Fitting a minibinder to an outer membrane beta-barrel protein

A beta-barrel wall offers few deep pockets. Its backbone hydrogen bonds are largely spent between strands, so a binder must lie across greasy side chains while satisfying any polar groups it covers. The target here is a bacterial outer membrane beta-barrel domain-containing protein, and the binder has 70 residues.

Target sequence: MEIRTLKKISASLSLLFLLAAASVGSTQNSQPVHELFPYTGFYAPDRFQNSLNFGVRYEYHFEQRLSFGATLGFASAGQDYFQQLGLPAPEQGSSTVIYYNGRVTHSRPIGSVIPYVTAGLGVTRQHSESNLTLSIGIGTKFPIGKTTYLRYEINDHIFSSGQGNNSWTNNNIEVALGVSFFLR

Starting binder: DDFYDDYDDDDDEDALVFVVLQLKLLIDIAAGKNTREALRKLVVLHVVVVFYYDDDDDDDFPFFRRRRRR

Computed backbone of the complex, before any changes:
Amino acid sequence: MEIRTLKKISASLSLLFLLAAASVGSTQNSQPVHELFPYTGFYAPDRFQNSLNFGVRYEYHFEQRLSFGATLGFASAGQDYFQQLGLPAPEQGSSTVIYYNGRVTHSRPIGSVIPYVTAGLGVTRQHSESNLTLSIGIGTKFPIGKTTYLRYEINDHIFSSGQGNNSWTNNNIEVALGVSFFLR
Amino acid sequence: DDFYDDYDDDDDEDALVFVVLQLKLLIDIAAGKNTREALRKLVVLHVVVVFYYDDDDDDDFPFFRRRRRR
Repeated sequence: MEIRTLKKISASLSLLFLLAAASVGSTQNSQPVHELFPYTGFYAPDRFQNSLNFGVRYEYHFEQRLSFGATLGFASAGQDYFQQLGLPAPEQGSSTVIYYNGRVTHSRPIGSVIPYVTAGLGVTRQHSESNLTLSIGIGTKFPIGKTTYLRYEINDHIFSSGQGNNSWTNNNIEVALGVSFFLR
Repeated sequence: DDFYDDYDDDDDEDALVFVVLQLKLLIDIAAGKNTREALRKLVVLHVVVVFYYDDDDDDDFPFFRRRRRR
């Protein structure tokens, strides 16, 4: 599979999610609800070095329990991490991992607390290489204000690394903690 | 002003049980004690709550296996 084709597919999926989110807000039975979730936390590759991560997720709630969303996230990665993934290591120190995706989230409020599950598809970019990435995760939102929730989320980012017969599957665990802001 | 107005205050006891259980699992993960098993339980907890809790509608009880029929 060619890397350029994979990048085009992932970008197209992300654009389709954004367009779908923009087009849903005209129906009369539920008000659109926009949510921004800036977060920080830990990004734990399969192998060795935990690293700090940070990013932002956007969600468009077209129903009470369903949303479309997008993520842009960043993590630092040490040389051992790249070597375990079969990627070129940076010459010195660590390198930035960039990940982005489109996602669907299914929420179930229990009182004021909101557990959810989520799944998404996107790209993990590291050292000029891009890998198609499936993400699945869970999280919970805890009310802390009228339009704000303390939120954590744990995701498994699943992608293949390496070349030819040396490819292999990675499960990079993302832990995110932050505050979600709901907007009209 | 609440964006999740489809639930009722009667669920506050269920919310407390869920929060306590979840917190216990998160503490186990943070302490490094049986981290994979605690993570599995946390995932199962969320899946069960999201998909099964709501189908029973008229919940008088704060647990996942609660069986009430109307």

All structures and changes in binding described here come from computation, not measurement. Each mutant is compared with the parent sequence, the best design so far.

In the starting model, the binder's first helix runs past target Ile110, Val113 and Pro115, and its Gln22 hydrogen bonds to target Thr140 and Tyr152. The second helix lays His46 against target Gly139 and Thr140, and Val50 and Phe51 against target His106 and Val117.

The first mutant, p.Tyr7Glu/p.Gln22Phe/p.Tyr53Phe, gives a large predicted loss. No reliable bound arrangement emerges, so only the old contacts offer clues. Phenylalanine cannot make the hydrogen bonds of binder Gln22, a plausible cause. However, Tyr53, which rests on target Arg108 and Ile110, and the unengaged Tyr7 change too.

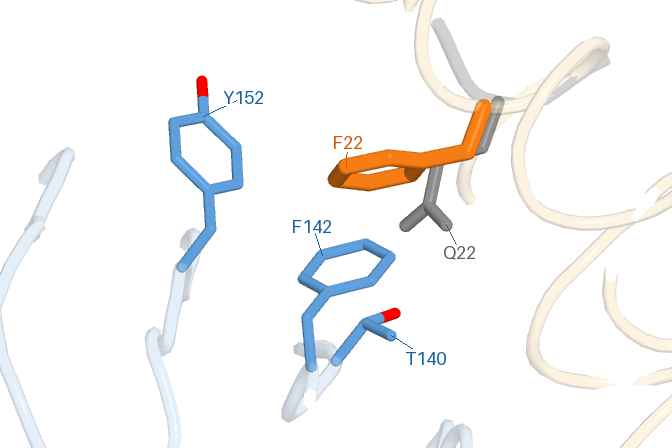
p.Gln22Phe beside target Thr140, Phe142 and Tyr152, with the old side chain gray, the new one orange and target residues blue. Here and below, any dashes link polar atoms that lie close in one sampled model; the text follows the consensus of the predictions, so the two can differ.

With p.Val43Ala/p.Phe51Tyr, predicted binding is essentially unchanged. Either residue at binder position 43 only grazes target Ile138. Tyr51 keeps the ring's packing on target His106 and Val117 and adds a hydrogen bond to His106, while binder Val19 leaves target Phe142. The parent sequence stays.

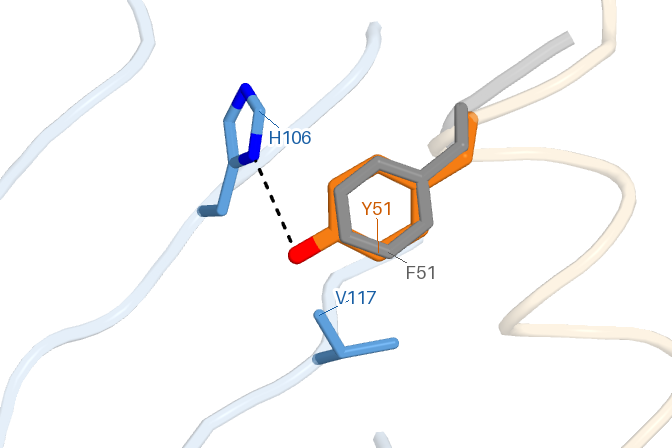
p.Phe51Tyr with target His106 and Val117.

The predicted effect of p.Phe3Leu/p.Tyr4His/p.Asp14Ala is neutral. The binder shifts, but its positions 3 and 4, in the N-terminal loop, have no lasting contact before or after. Position 14 still just brushes target Ile110.

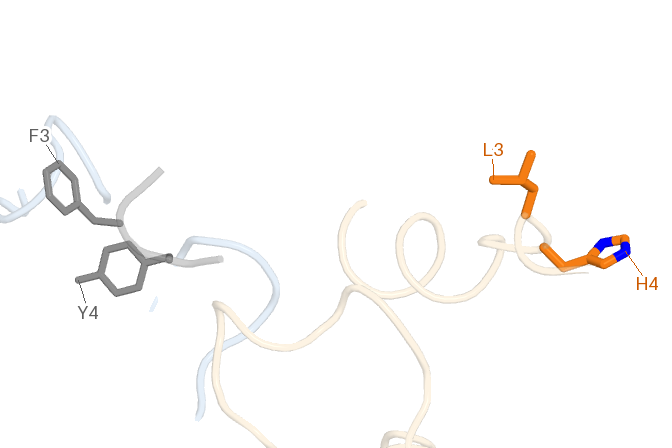
p.Tyr4His and p.Phe3Leu, with the old binder overlaid on the new pose and no target residue near enough to draw.

For p.Phe3Tyr/p.Arg66Ala, the prediction hardly moves. Neither the binder's loop position 3 nor position 66 in its third helix engages the target in either version.

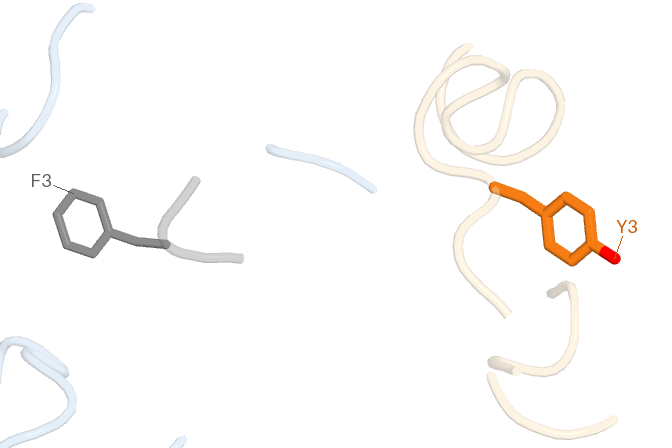
p.Phe3Tyr, with the old binder overlaid on the new pose and no target residue in range.

p.Val19Glu/p.Phe51His leaves predicted binding about level. Binder Glu19 retains target Val113 but loses Phe142, while His51 packs much as phenylalanine did and hydrogen bonds to target His106. In the shifted pose, the backbone of binder Val49 bonds to target Arg108, and Tyr53 leaves target Ile110. Gains and losses may cancel, and neither mutation is kept.

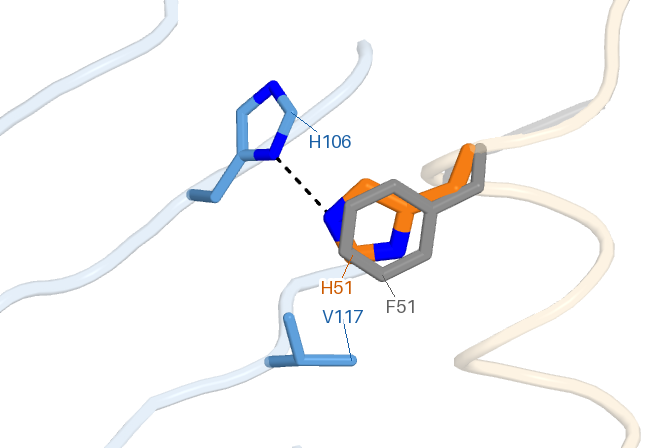
p.Phe51His with target His106 and Val117.

p.Tyr4Ile/p.Val50Phe/p.Tyr53Val is expected to hurt badly, and yields no dependable pose. Binder Val50 normally nestles among target His106, Arg108, Pro115, Tyr116 and Val117, where a phenyl ring may not fit. Valine at 53 also has less reach toward target Arg108 and Ile110, while Tyr4 has no steady contact to lose. These effects cannot be separated.

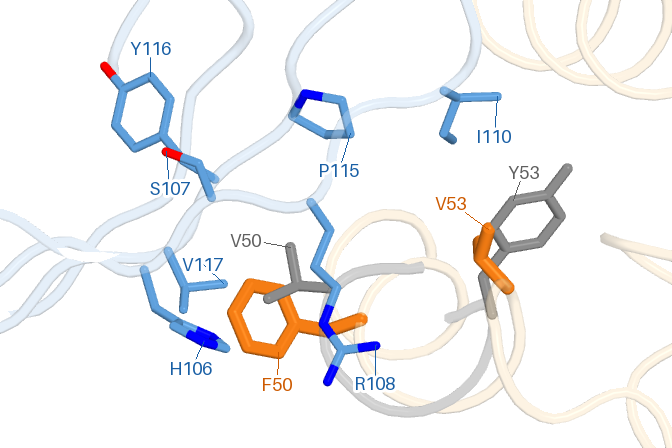
p.Val50Phe and p.Tyr53Val among target His106, Arg108, Ile110, Pro115, Tyr116 and Val117.

With p.Asp12Glu/p.Gln22Glu, predicted binding is improved. The pose adjusts, and binder position 12, formerly skimming the target loop, now packs on Gly111 and hydrogen bonds to the Ser112 backbone. An extra methylene probably supplies the reach. Binder Glu22 preserves the bonds to target Thr140 and Tyr152, whose hydroxyls can donate to a carboxylate. Both mutations enter the parent sequence, with their separate shares unknown.

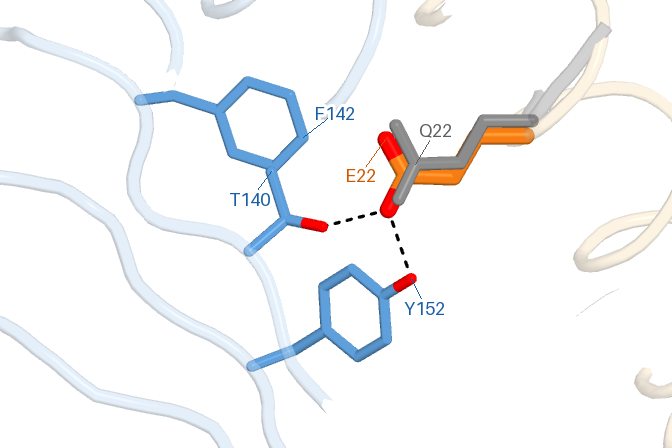
p.Gln22Glu near target Thr140, Phe142 and Tyr152, with the old binder overlaid on the new pose.

p.Asp14Leu/p.Ala15Met makes no appreciable predicted difference. Binder Leu14 settles on target Ile110, and Met15 extends alanine's contacts with target Ile110 and Val113 to Gly111 and Ser112. But the binder moves, Glu12 loses its backbone partner and Val19 leaves target Phe142, perhaps offsetting the added packing. The parent sequence is retained.

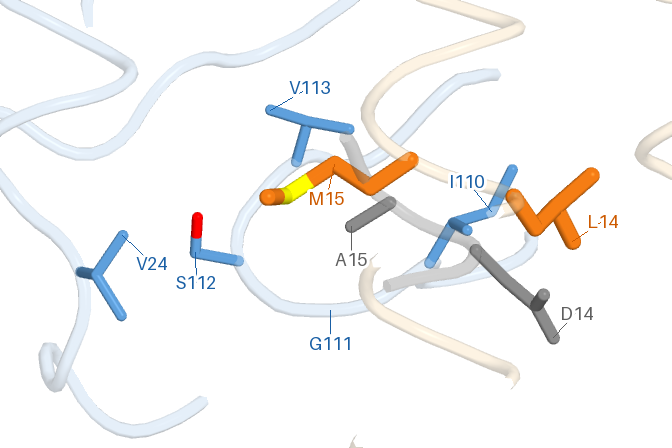
p.Ala15Met and p.Asp14Leu along target Ile110, Gly111, Ser112 and Val113.

The predicted effect of p.Asp2Arg/p.Asp11Glu/p.Phe64Met is positive. Binder position 2, previously free, now packs on target Lys146 and hydrogen bonds to the Gly145 backbone. Glu11 bonds to the backbone of target Gly111, which aspartate only brushed, and position 64 remains unengaged. In the new pose, binder Phe3 lands on target Val33, His61 and Phe182, so docking of the N-terminal loop may contribute. All three mutations are carried forward.

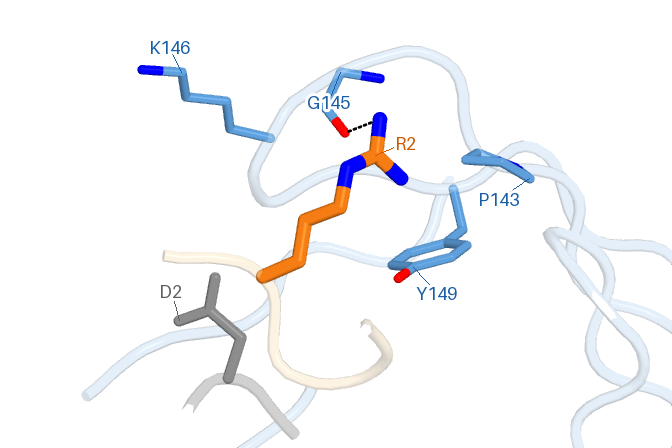
p.Asp2Arg near target Pro143, Gly145, Lys146 and Tyr149, with the old binder overlaid on the new pose.

Under p.Phe3Leu/p.Glu11Asp/p.Ala15Val, predicted binding is reduced. Binder Leu3 holds none of phenylalanine's contacts, and Tyr4, by now also docked, loses target Pro109, Ile114 and its hydrogen bond to Lys141. Asp11 loses target Gly111, while Val15 stays on target Ile110. Leu3 appeared in a neutral mutant while the loop was free, which suggests that the ring matters only once docked, though shortening residue 11 could also be responsible.

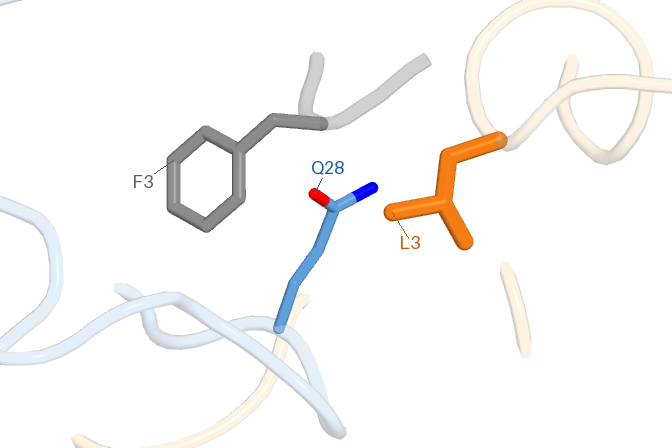
p.Phe3Leu near target Gln28, with the old binder overlaid on the new pose.

p.Glu22Pro/p.Leu26Val/p.Phe51Leu brings a severe predicted loss. Binder Pro22 still touches target Tyr152 but forfeits the bonds to it and Thr140, and proline tends to distort a helix. Val26 no longer reaches target Tyr152, and Leu51 scarcely meets target Val117. Both helices lose grip together, and the shifted binder's Phe3 leaves target Val33, His61 and Gln64.

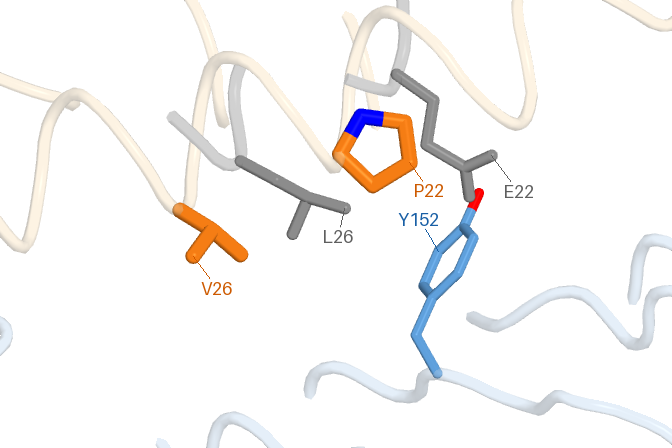
p.Glu22Pro and p.Leu26Val beside target Tyr152, with the old binder overlaid on the new pose.

For p.Tyr4Ile/p.His46Phe, the predicted effect is strongly negative, with no trustworthy complex. In the parent sequence, binder His46 packs on target Pro115, Ile138 and Gly139 and hydrogen bonds to Thr140 and the Gly139 backbone. Phenylalanine offers a ring without the bonding nitrogens. Isoleucine likewise cannot make Tyr4's bond to target Lys141, so either mutation might account for the loss.

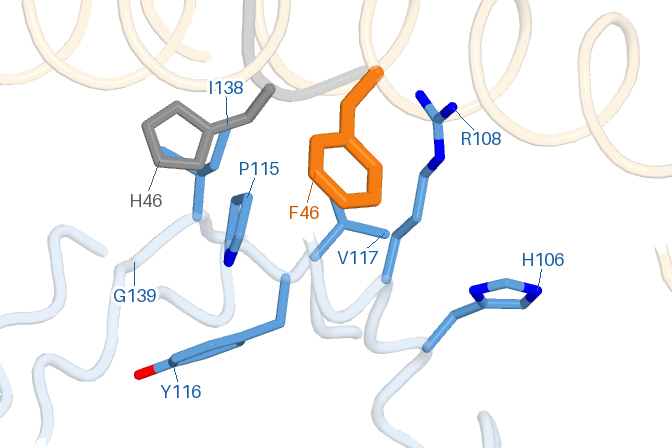
p.His46Phe with target Pro115, Val117, Ile138 and Gly139.

p.Asp5Pro/p.Leu16Arg is expected to help. Binder Asp5 only grazes target Gln64, whereas Pro5 packs on both Gln64 and Pro109, and Glu11 gains packing on target Gly111. Proline may also stiffen the loop in its bound shape. Position 16 makes no steady contact either way, so Pro5 is the likelier contributor, although it is not tested alone. The pair joins the parent sequence.

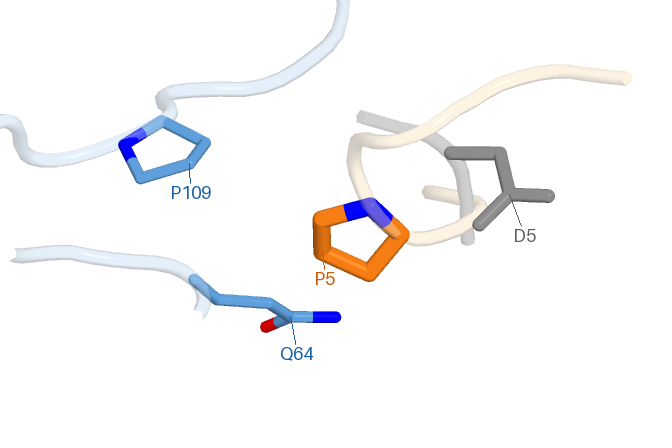
p.Asp5Pro with target Gln64 and Pro109.

p.Phe3Tyr/p.Tyr7Pro gives a predicted loss. Binder Tyr3 keeps the ring's packing and adds hydrogen bonds to the backbone of target Glu63 and Gln64. Position 7, however, keeps target Gly111 but loses Ser112, while Tyr4 loses its bond to target Lys141 and Glu11 its packing on target Gly111. Disturbance of the loop may outweigh the new bonds.

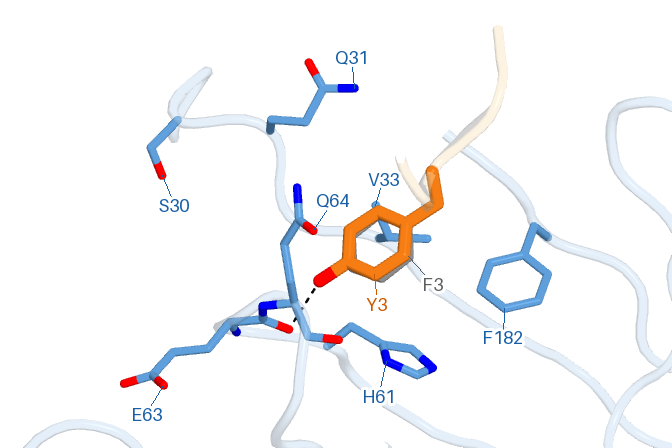
p.Phe3Tyr among target Val33, His61, Glu63, Gln64 and Phe182.

With p.Tyr4Val/p.Glu11Ala, predicted binding is reduced. Binder Tyr4 spans target Pro109, Ile114, Tyr149 and Phe182 and bonds to Lys141, but valine holds none of these. Ala11 loses the bond to the target Gly111 backbone. As the pose shifts, binder Phe3 also leaves target His61, Gln64 and Phe182, suggesting that these anchors support one another.

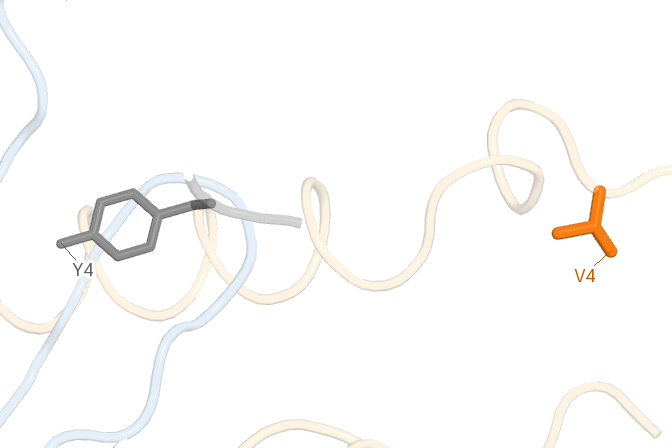
p.Tyr4Val, with the old binder overlaid on the new pose and no target residue close enough to show.

p.Lys24Gly/p.Phe61Val is neutral in the prediction. Neither binder position, 24 in the first helix or 61 in a later loop, holds the target before or after.

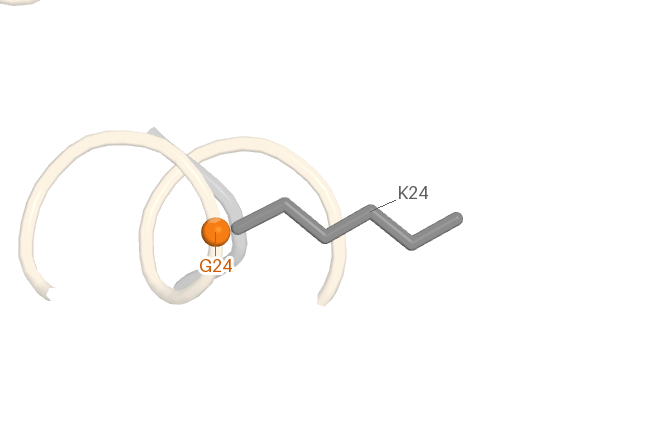
p.Lys24Gly, with no target residue near enough to draw.

After p.Lys33Arg/p.Asn34Gly, predicted binding is about the same. Both positions lie in the turn between the binder's first two helices and stay out of steady contact. The parent sequence stands.

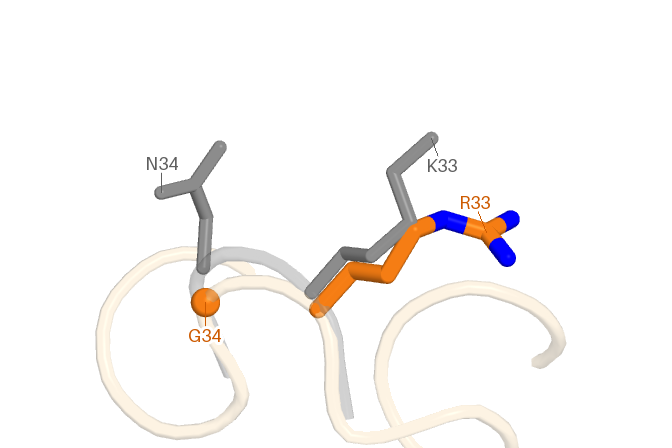
p.Lys33Arg and p.Asn34Gly, with no target residue in range.

The predicted effect of p.Tyr4Thr/p.Tyr53Gly is sharply negative. Binder Thr4 has a hydroxyl but lacks tyrosine's reach and surface, and it loses its hold, with Phe3 again leaving target His61, Gln64 and Phe182. Gly53 gives up target Ile110 and only skims Arg108. Stripping rings from two separate patches may explain the size of the loss.

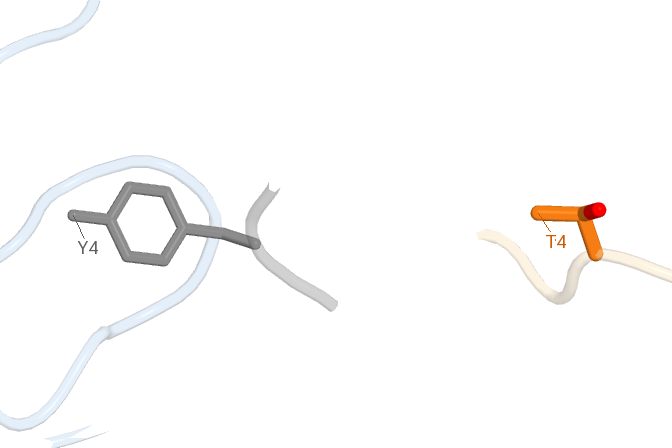
p.Tyr4Thr, with the old binder overlaid on the new pose and no target residue close enough to show.

The best design overall carries p.Asp2Arg/p.Asp5Pro/p.Asp11Glu/p.Asp12Glu/p.Leu16Arg/p.Gln22Glu/p.Phe64Met. Its predicted binding is far better than the starting binder's, and its interface is modelled with confidence, although the contacts first made by Arg2 do not persist.

Final binder: DRFYPDYDDDEEEDARVFVVLELKLLIDIAAGKNTREALRKLVVLHVVVVFYYDDDDDDDFPFMRRRRRR

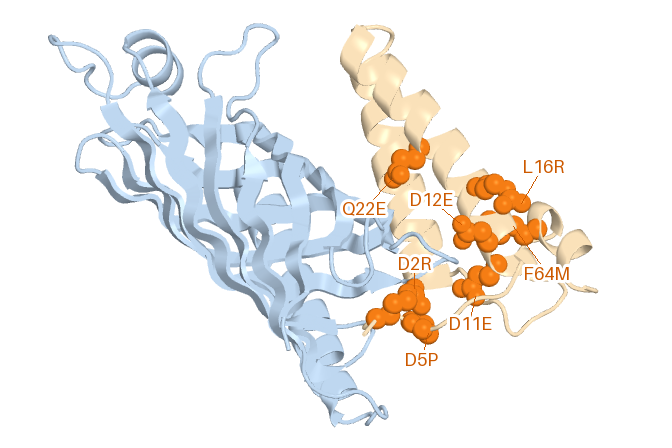
The final complex, with the target pale blue, the binder pale orange and side chains that differ from the start as orange spheres.

The predictions favor a binder with polar groups set within its nonpolar packing. Binder Glu22 and His46 hydrogen bond to target Thr140 and Tyr152, and His46 also to the Gly139 backbone. Around them, Phe18, Val19, Leu26, Leu39, Leu42 and Val49 cover the barrel wall. A compact valine suits position 50, position 51 accepts phenylalanine, tyrosine or histidine against target His106 and Val117, and Tyr53 covers target Arg108 and Ile110.

At the edge, they favor glutamates at binder positions 11 and 12, long enough to reach the backbone of target Gly111 and Ser112. They also favor a docked N-terminal loop, with Phe3 on target Val33, His61 and Phe182, Tyr4 reaching target Ile114 and Lys141, Pro5 on target Gln64 and Pro109, and Tyr7 on target Gly111 and Ser112.

Because the mutations come in groups, the warnings are inferences. The predictions disfavor removing hydrogen-bonding groups at binder positions 22 or 46, enlarging 50, shortening 11, and giving up the rings at 53 or in the docked loop. An added hydrogen bond or extra packing is not expected to be enough when other contacts slip in exchange.